# Mutating an antibody Fv at its interface with zebrafish SUMO1

The starting design is an antibody Fv that sits across the β-sheet and adjoining acidic loops of small ubiquitin-related modifier 1 (SUMO1) from Danio rerio. All structures and binding effects described here are computed, not measured.

Target sequence: MSDTETKPSSDGGEKKDGEYIKLKVIGQDNSEIHFKVKMTTHLKKLKESYSQRQGVPVNSLRFLFEGQRITDNLTPKELGMEDEDVIEVYQEQTGG

Starting design: VH: EVQLVQSGAEVKKPGESLKISCKGSGYTYTHYYMGWVRQMPGKGLEWMGIIRLDSLRARYSPSFQGQVTISADKSISTAYLQWSSLKASDTAMYYCARTTEGLLSGIHFAYWGQGTLVTVSS VL: QSVLTQPPSVSGAPGQRVTISCTGSSSYIGPYSSVHWYQQLPGTAPKLLIYGNNNRASGVPDRFSGSKSGTSASLAITGLQSEDEADYYCQSYEVISRRLVFGGGTKLTVL

Predicted starting complex, target first:
């Protein structure tokens, strides 16, 4: 089954990057789930889809790209992501 | 132990090509970056670029874009830095350096090679 | 010119405290970026000293410490010793532009 696709409007923004890239989402157990997303699509849906697959609330996880936390409204284009880039997932920490 | 071993010193003439290497050992994960850093004689450290070993996608500092090629062979844990046509101004020490396997604290170079001195003179 | 600005040199007597500053724009030194520090002893490769603003790398004495406030980071060295005479570089990484930058370096002289 294909991963959940993030669905922005196809008429979003002047720079219409309809091209999909593959992102590798890697958990602390080194498990790897792949997502195909458009460069201009907010990453919120990827985060929600991953959390659903793991059976945990999305707010119990933190998603990082090269050490930067991915907030819901960031897009692959805004983060400078390219095909095969890696998102690392950690559990939210309460103390440290 | 993580170790990075670079190829030996090079003495070249302007116009010649060159490919130097950095072989890593002592680790199993491929989710890290290998970087190249230039230090011209008497000068500071200059980041040239990085490559992610699992995707083989290289990224360059704007100052080095189009000037060098960074590549890797992940089957032997080796990164490369390559010039098609050397200039005298390429005379410098070249270091490879590797990030940690997780990037939680951001990109930083926890491991460094011993350096490869490249001398380009006529 | 470096995106990260360091003083070209600092000096101190043995036993004293010195600090080395590193300043830059908020994209390189700010709430979403970390500053790292390297020591380069004469004739040797650089060595990671501090990472993630204030974490000492393995084997680094606790007289070395790092901090970050606003758009400035600082490396502090207490109990200065002659073997601390080296060049020190700060470094950051800006995710959006995917740029890694070193400061221009600071030569520490022990008097």
């Amino acid at each position: 089954m294909s991963d959940t696709e993030t669905k922005p409007s196809s008429d979003g923004g002047e720079k219409k990057d309809g091209e999909y890239i593959k992102l590798k989402v890697i958990g602390q157990d080194n498990s790897e789930i792949h997502f195909k997303v458009k460069m201009t699509t907010h990453l919120k849906k990827l985060k929600e889809s991953y959390s659903q697959r793991q059976g945990v609330p999305v707010n119990s996880l933190r998603f990082l790209f090269e050490g930067q936390r991915i907030t819901d409204n960031l897009t692959p284009k805004e983060l400078g992501m390219e095909d095969e880039d890696v998102i690392e997932v950690y559990q939210e920490q309460t103390g440290g | 132990e993580v170790q990075l071993v670079q190829s030996g010193a090079e003495v070249k003439k302007p116009g010649e090509s060159l490919k130097i290497s950095c072989k890593g050992s002592g680790y199993t994960y491929t989710h890290y970056y290998m970087g190249w850093v230039r230090q011209m004689p008497g000068k500071g450290l200059e980041w040239m670029g990085i490559i992610r070993l699992d995707s083989l996608r290289a990224r360059y500092s704007p100052s080095f874009q189009g000037q060098v090629t960074i590549s890797a062979d992940k089957s032997i844990s080796t990164a490369y830095l390559q010039w098609s046509s050397l200039k005298a101004s390429d005379t410098a020490m070249y270091y490879c350096a590797r990030t940690t396997e997780g990037l939680l604290s951001g990109i930083h170079f926890a491991y460094w090679g011993q350096g490869t001195l490249v001398t380009v003179s006529s | 010119q470096s995106v990260l600005t360091q003083p070209p040199s600092v000096s101190g007597a043995p036993g004293q405290r010195v600090t080395i500053s590193c300043t830059g724009s908020s994209s390189y030194i700010g709430p979403y970026s970390s500053v790292h520090w390297y020591q380069q002893l004469p004739g040797t490769a650089p060595k990671l000293l501090i990472y993630g603003n204030n974490n000492r790398a393995s084997g680094v004495p606790d007289r070395f410490s790092g901090s970050k406030s606003g758009t400035s980071a600082s490396l502090a060295i207490t109990g200065l010793q002659s073997e601390d005479e080296a060049d020190y570089y700060c470094q950051s990484y800006e995710v959006i532009s995917r740029r890694l930058v070193f400061g221009g370096g600071t030569k520490l002289t022990v008097l």

Binder residues carry the prefix H: (heavy chain) or L: (light chain), and target residues have none. Numbering is sequential along each chain, not by an antibody scheme.

Target Glu66 is surrounded by H:Tyr33, H:Leu103, H:Ile107, L:Tyr93 and L:Arg98. Nearby, H:Arg57 forms a salt bridge with Glu82, while H:Arg59 and L:Arg98 pair with Asp85. On the sheet, H:Leu104 rests against Leu64 and Tyr90, H:His31 against Ile26, and H:Tyr29 against Asn30.

## 1. H:H31K

This CDR-H1 mutation is predicted to weaken binding and is dropped. Lysine keeps the histidine's contact with Ile26 and adds a salt bridge to Glu32, while H:Tyr29 loses its packing against Asn30. These changes do not clearly explain the result, although a salt bridge may not repay the cost of desolvating its charges.

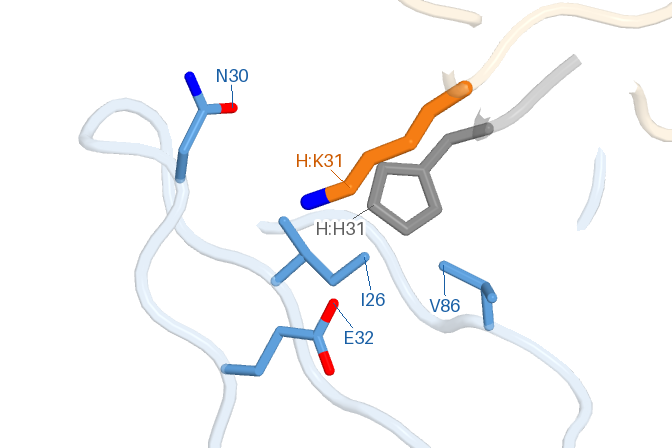
H:H31K beside Ile26 and Glu32, with the old side chain in gray, the new one in orange and target residues in blue. These views use one predicted model apiece and draw its polar contacts as dashes; a bond that most other predictions lack is treated as absent in the text.

## 2. H:L103Y + L:I96R

The pair is predicted to be neutral, so the starting design stands. In CDR-H3, tyrosine preserves the leucine's contact with Glu66 and its main-chain hydrogen bonds to Gly67 and Glu88, and also leans on Glu88. In CDR-L3, arginine replaces a glancing contact with packing and a hydrogen bond to the Glu78 backbone. The added contacts bring no evident net gain.

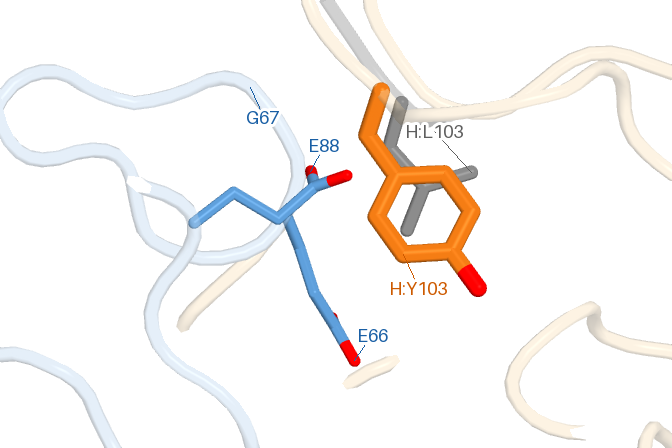
H:L103Y with Glu66, Gly67 and Glu88.

## 3. H:L104T

Threonine is predicted to be harmless here, but is not kept. Like the leucine, it lies against Leu64 and Tyr90, suggesting that this patch accepts a smaller, partly polar side chain.

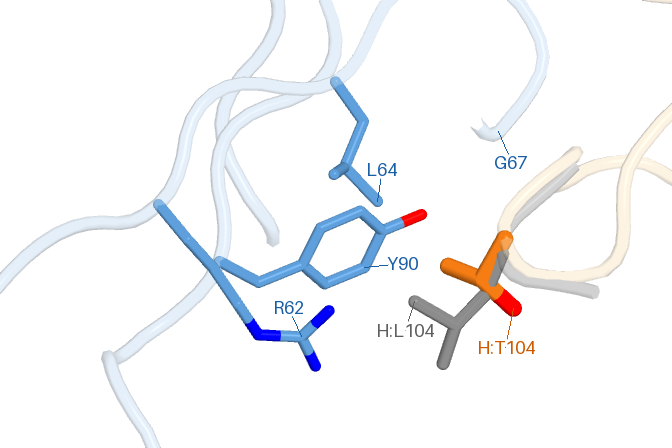
H:L104T near Leu64 and Tyr90.

## 4. H:R59T

This candidate underperforms the starting design in silico and is discarded. The CDR-H2 arginine pairs with Asp85, whereas threonine makes no lasting contact. The acidic loop probably calls for the reach and charge that threonine lacks.

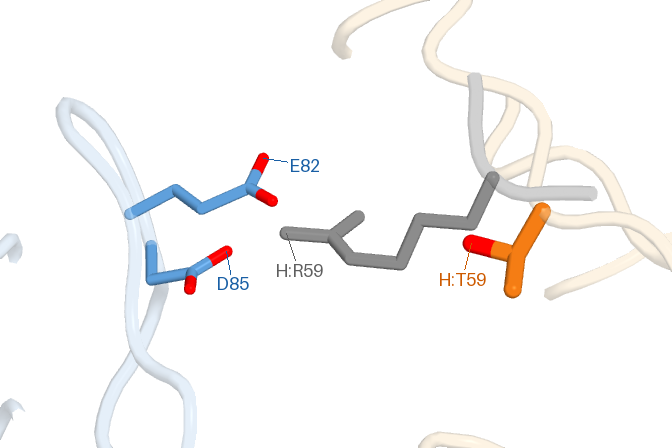
H:R59T with Glu82 and Asp85.

## 5. H:Y33K

By the model, this candidate is less likely to bind, and it is set aside. The tyrosine's hydrogen bond and packing with Glu66 give way to a salt bridge, the binder shifts, and H:Tyr29 no longer rests on Asn30. The ring may help seat the binder in a way that charge alone cannot.

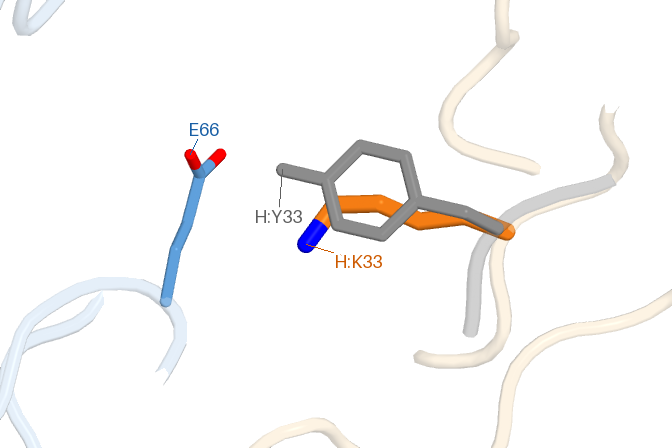
H:Y33K at Glu66, with the old binder overlaid on the new pose.

## 6. H:Y29T + L:R98W

The combination is predicted to be strongly deleterious and is rejected. Beforehand, H:Tyr29 hydrogen-bonds to Asn30, and L:Arg98 lies against Phe65, bridges Glu66 and Asp85, and bonds to the Gly80 backbone. The mutant cannot be placed reliably, so its contacts are unknown. Putting a bulky, neutral ring between carboxylates is a plausible cause, but neither mutation is tested alone.

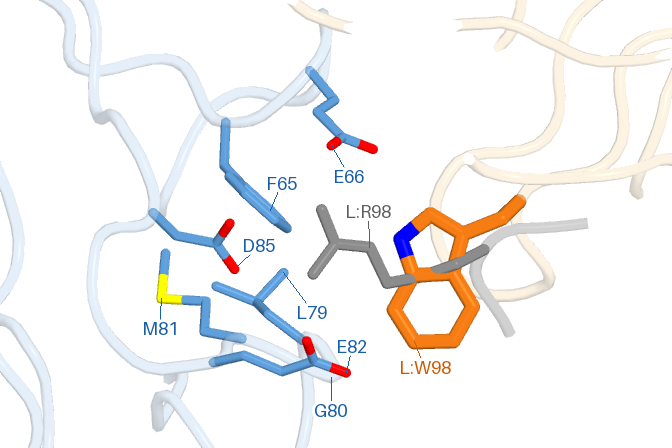
L:R98W among Phe65, Glu66, Gly80 and Asp85.

## 7. H:I107V

The predicted effect is neutral, and the starting design remains the best design so far. Valine still meets Glu66, so isoleucine's extra carbon appears dispensable. H:Tyr29 again loses its packing against Asn30, which suggests that this contact matters little.

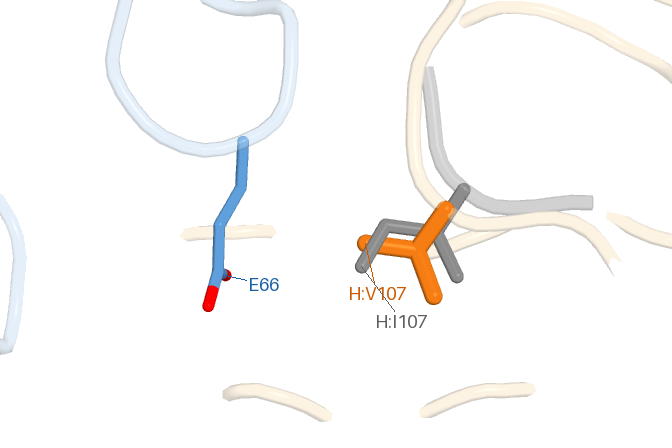
H:I107V next to Glu66.

## 8. H:G102R

This mutation is predicted to strengthen binding and is carried forward. The CDR-H3 glycine only grazes Glu88 and Tyr90. Arginine forms a salt bridge with Glu88 and hydrogen-bonds to Asn30, Tyr90 and the Gly27 backbone, although H:Tyr29 stops packing against Asn30. The long side chain seems to reach polar groups that glycine leaves unused.

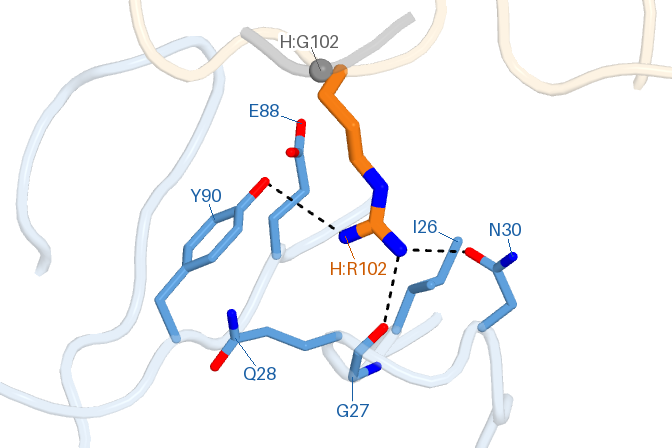
H:G102R with Gly27, Asn30, Glu88 and Tyr90.

## 9. H:D54W + H:S55T

This candidate outperforms candidate 8 in silico and becomes the best design so far. Tryptophan gives up the aspartate's salt bridge with Lys24, but covers Val86 and hydrogen-bonds to the Glu84 backbone. Threonine only brushes Asp83 and Glu84, whereas serine sits against Glu84.

The surroundings also rearrange. H:His31 bonds to Lys24, H:Arg52 trades the Glu84 backbone for a salt bridge with Glu82, H:Arg59 pairs with Glu66, and L:Arg98 releases Asp85. Burial of Val86 may contribute, but the gain belongs to the pair.

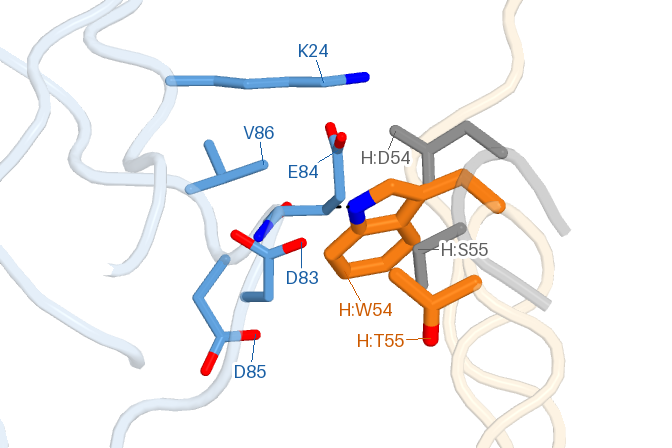
H:D54W + H:S55T near Lys24, Glu84 and Val86.

## 10. H:R102P + L:Y93A

Together these mutations are predicted to be harmful, and neither is kept. Proline touches Tyr90 but loses the arginine's polar network, while alanine loses the tyrosine's hold on Glu66. H:Leu103 also gives up its main-chain bond to Gly67, and H:Leu104 leaves Leu64, hinting at an altered loop. New links from H:Arg52 to Glu66 and from the H:Leu104 backbone to Glu88 apparently fail to compensate.

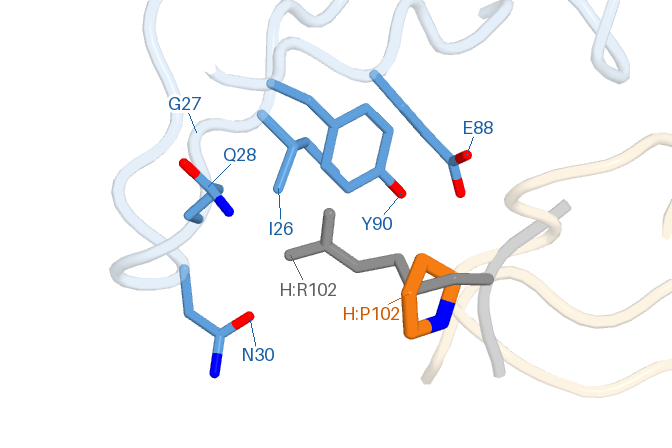
H:R102P with Gly27, Asn30, Glu88 and Tyr90.

## 11. L:Y93F + L:V95I

By the model, this candidate is about as likely to bind as candidate 9, which stays in place. Phenylalanine lacks the hydroxyl that bonds to Glu66 and scarcely meets that residue. Isoleucine only skims Gln68, whereas valine contacts Phe65 and Gln68. H:Arg102 loses its salt bridge to Glu88, while H:Arg52 gains one to Glu66, possibly offsetting the losses.

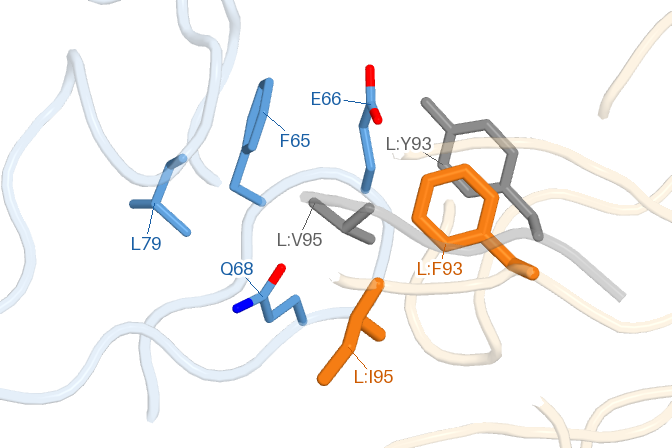
L:Y93F + L:V95I beside Phe65, Glu66 and Gln68.

## 12. H:Y33D + H:R57N

Weaker binding is predicted for this pair, which is dropped. Aspartate loses the tyrosine's contacts with Glu66, and asparagine offers Glu82 a hydrogen bond in place of a salt bridge and packing. H:Arg52 switches from Glu82 to Glu66, while L:Arg98 picks up Glu82 and lets go of the Leu79 backbone. Both mutations make the binder more negative, which probably suits this acidic surface poorly.

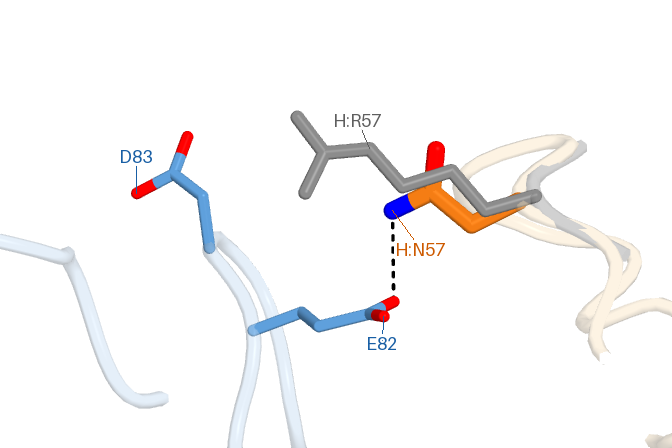
H:R57N with Glu82 and Asp83.

## 13. L:R99L

The mutation is predicted to be neutral and is not adopted. Neither side chain makes lasting contact with the target, although H:Arg52 gains a salt bridge to Glu66. This positive charge appears dispensable.

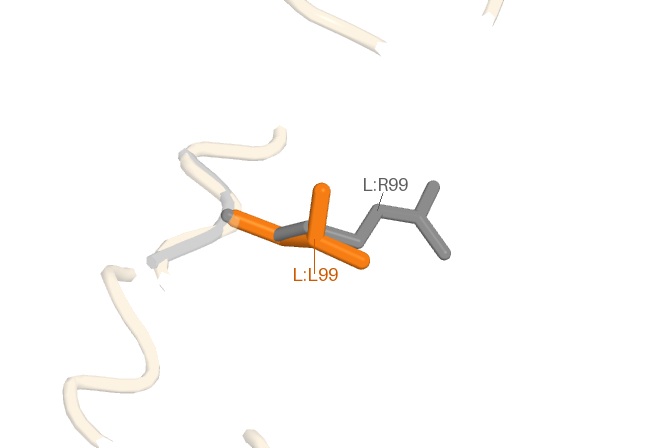
L:R99L with the old binder overlaid on the new pose and no target residue close enough to draw.

## 14. H:L104Y

In silico, this candidate roughly matches the best design so far, so leucine stays. Tyrosine keeps the contact with Tyr90 but not Leu64. The hydrogen bonds from H:His31 to Lys24 and from L:Arg98 to the Leu79 backbone also lapse. As with threonine, the position seems tolerant of a change in size.

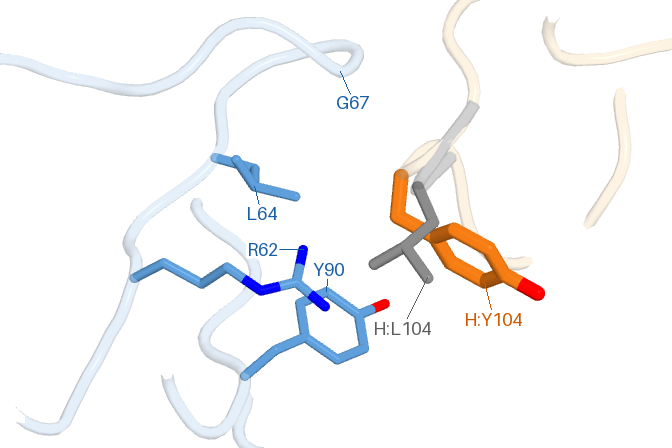
H:L104Y near Leu64 and Tyr90.

## 15. H:R52K

This mutation is predicted to be beneficial relative to candidate 9 and is kept. Lysine retains the salt bridges with Glu82 and Asp85 without the arginine's packing against Glu82. Elsewhere, H:Arg57 loses its salt bridge to Glu82, and L:Tyr93 its packing against Glu66. The contacts do not explain the gain, though the slimmer cation may fit this site more easily.

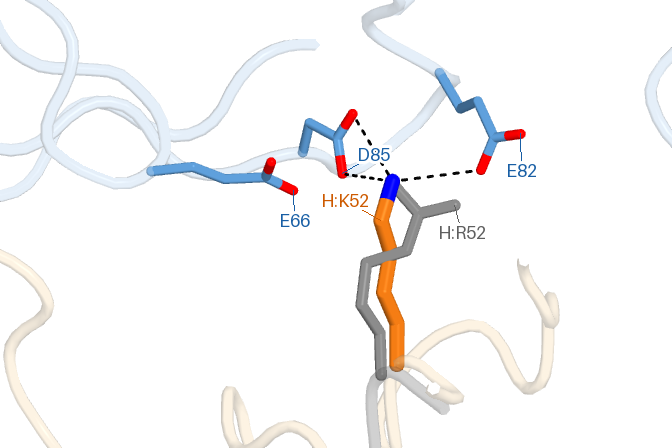
H:R52K with Glu66, Glu82 and Asp85.

## The final design and what the target favors

Candidate 15 is the best overall. It carries H:R52K + H:D54W + H:S55T + H:G102R and, by the model, is far more likely to bind than the starting design, with a confidently predicted interface.

Final design: VH: EVQLVQSGAEVKKPGESLKISCKGSGYTYTHYYMGWVRQMPGKGLEWMGIIKLWTLRARYSPSFQGQVTISADKSISTAYLQWSSLKASDTAMYYCARTTERLLSGIHFAYWGQGTLVTVSS VL: QSVLTQPPSVSGAPGQRVTISCTGSSSYIGPYSSVHWYQQLPGTAPKLLIYGNNNRASGVPDRFSGSKSGTSASLAITGLQSEDEADYYCQSYEVISRRLVFGGGTKLTVL

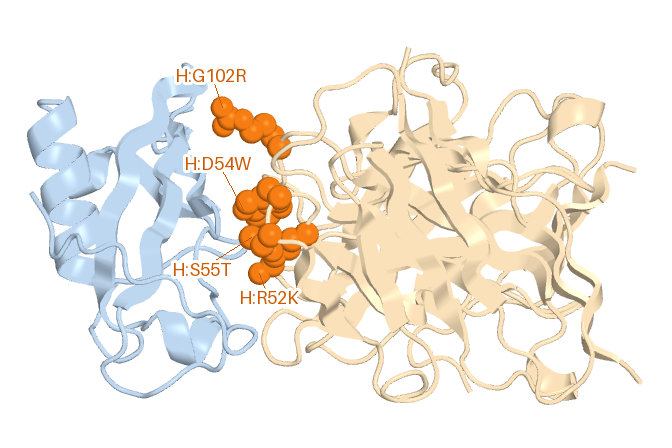
The final complex, with the target in pale blue, the binder in pale orange and side chains that differ from the start as orange spheres.

The predictions favor well-placed positive charges facing the acidic loops: lysine at H:52 for Glu82 and Asp85, and arginine at H:59 and probably L:98, both ending up at Glu66. That glutamate also favors tyrosine over lysine at H:33. On the sheet, the preferred residues are arginine at H:102, reaching Gly27, Asn30, Glu88 and Tyr90, and tryptophan at H:54 over Val86, tested only with threonine at H:55.

H:Leu103, H:Leu104 and H:Ile107 supply packing, and H:Leu103 adds main-chain hydrogen bonds, but each tolerates the alternatives tried. The predictions argue against lysine at H:31, removing the ring at H:33 and a short, neutral residue at H:59. On the weaker evidence of paired mutations, they also disfavor replacing L:Arg98 or H:Arg102 and making the binder more negative opposite Glu66 and Glu82.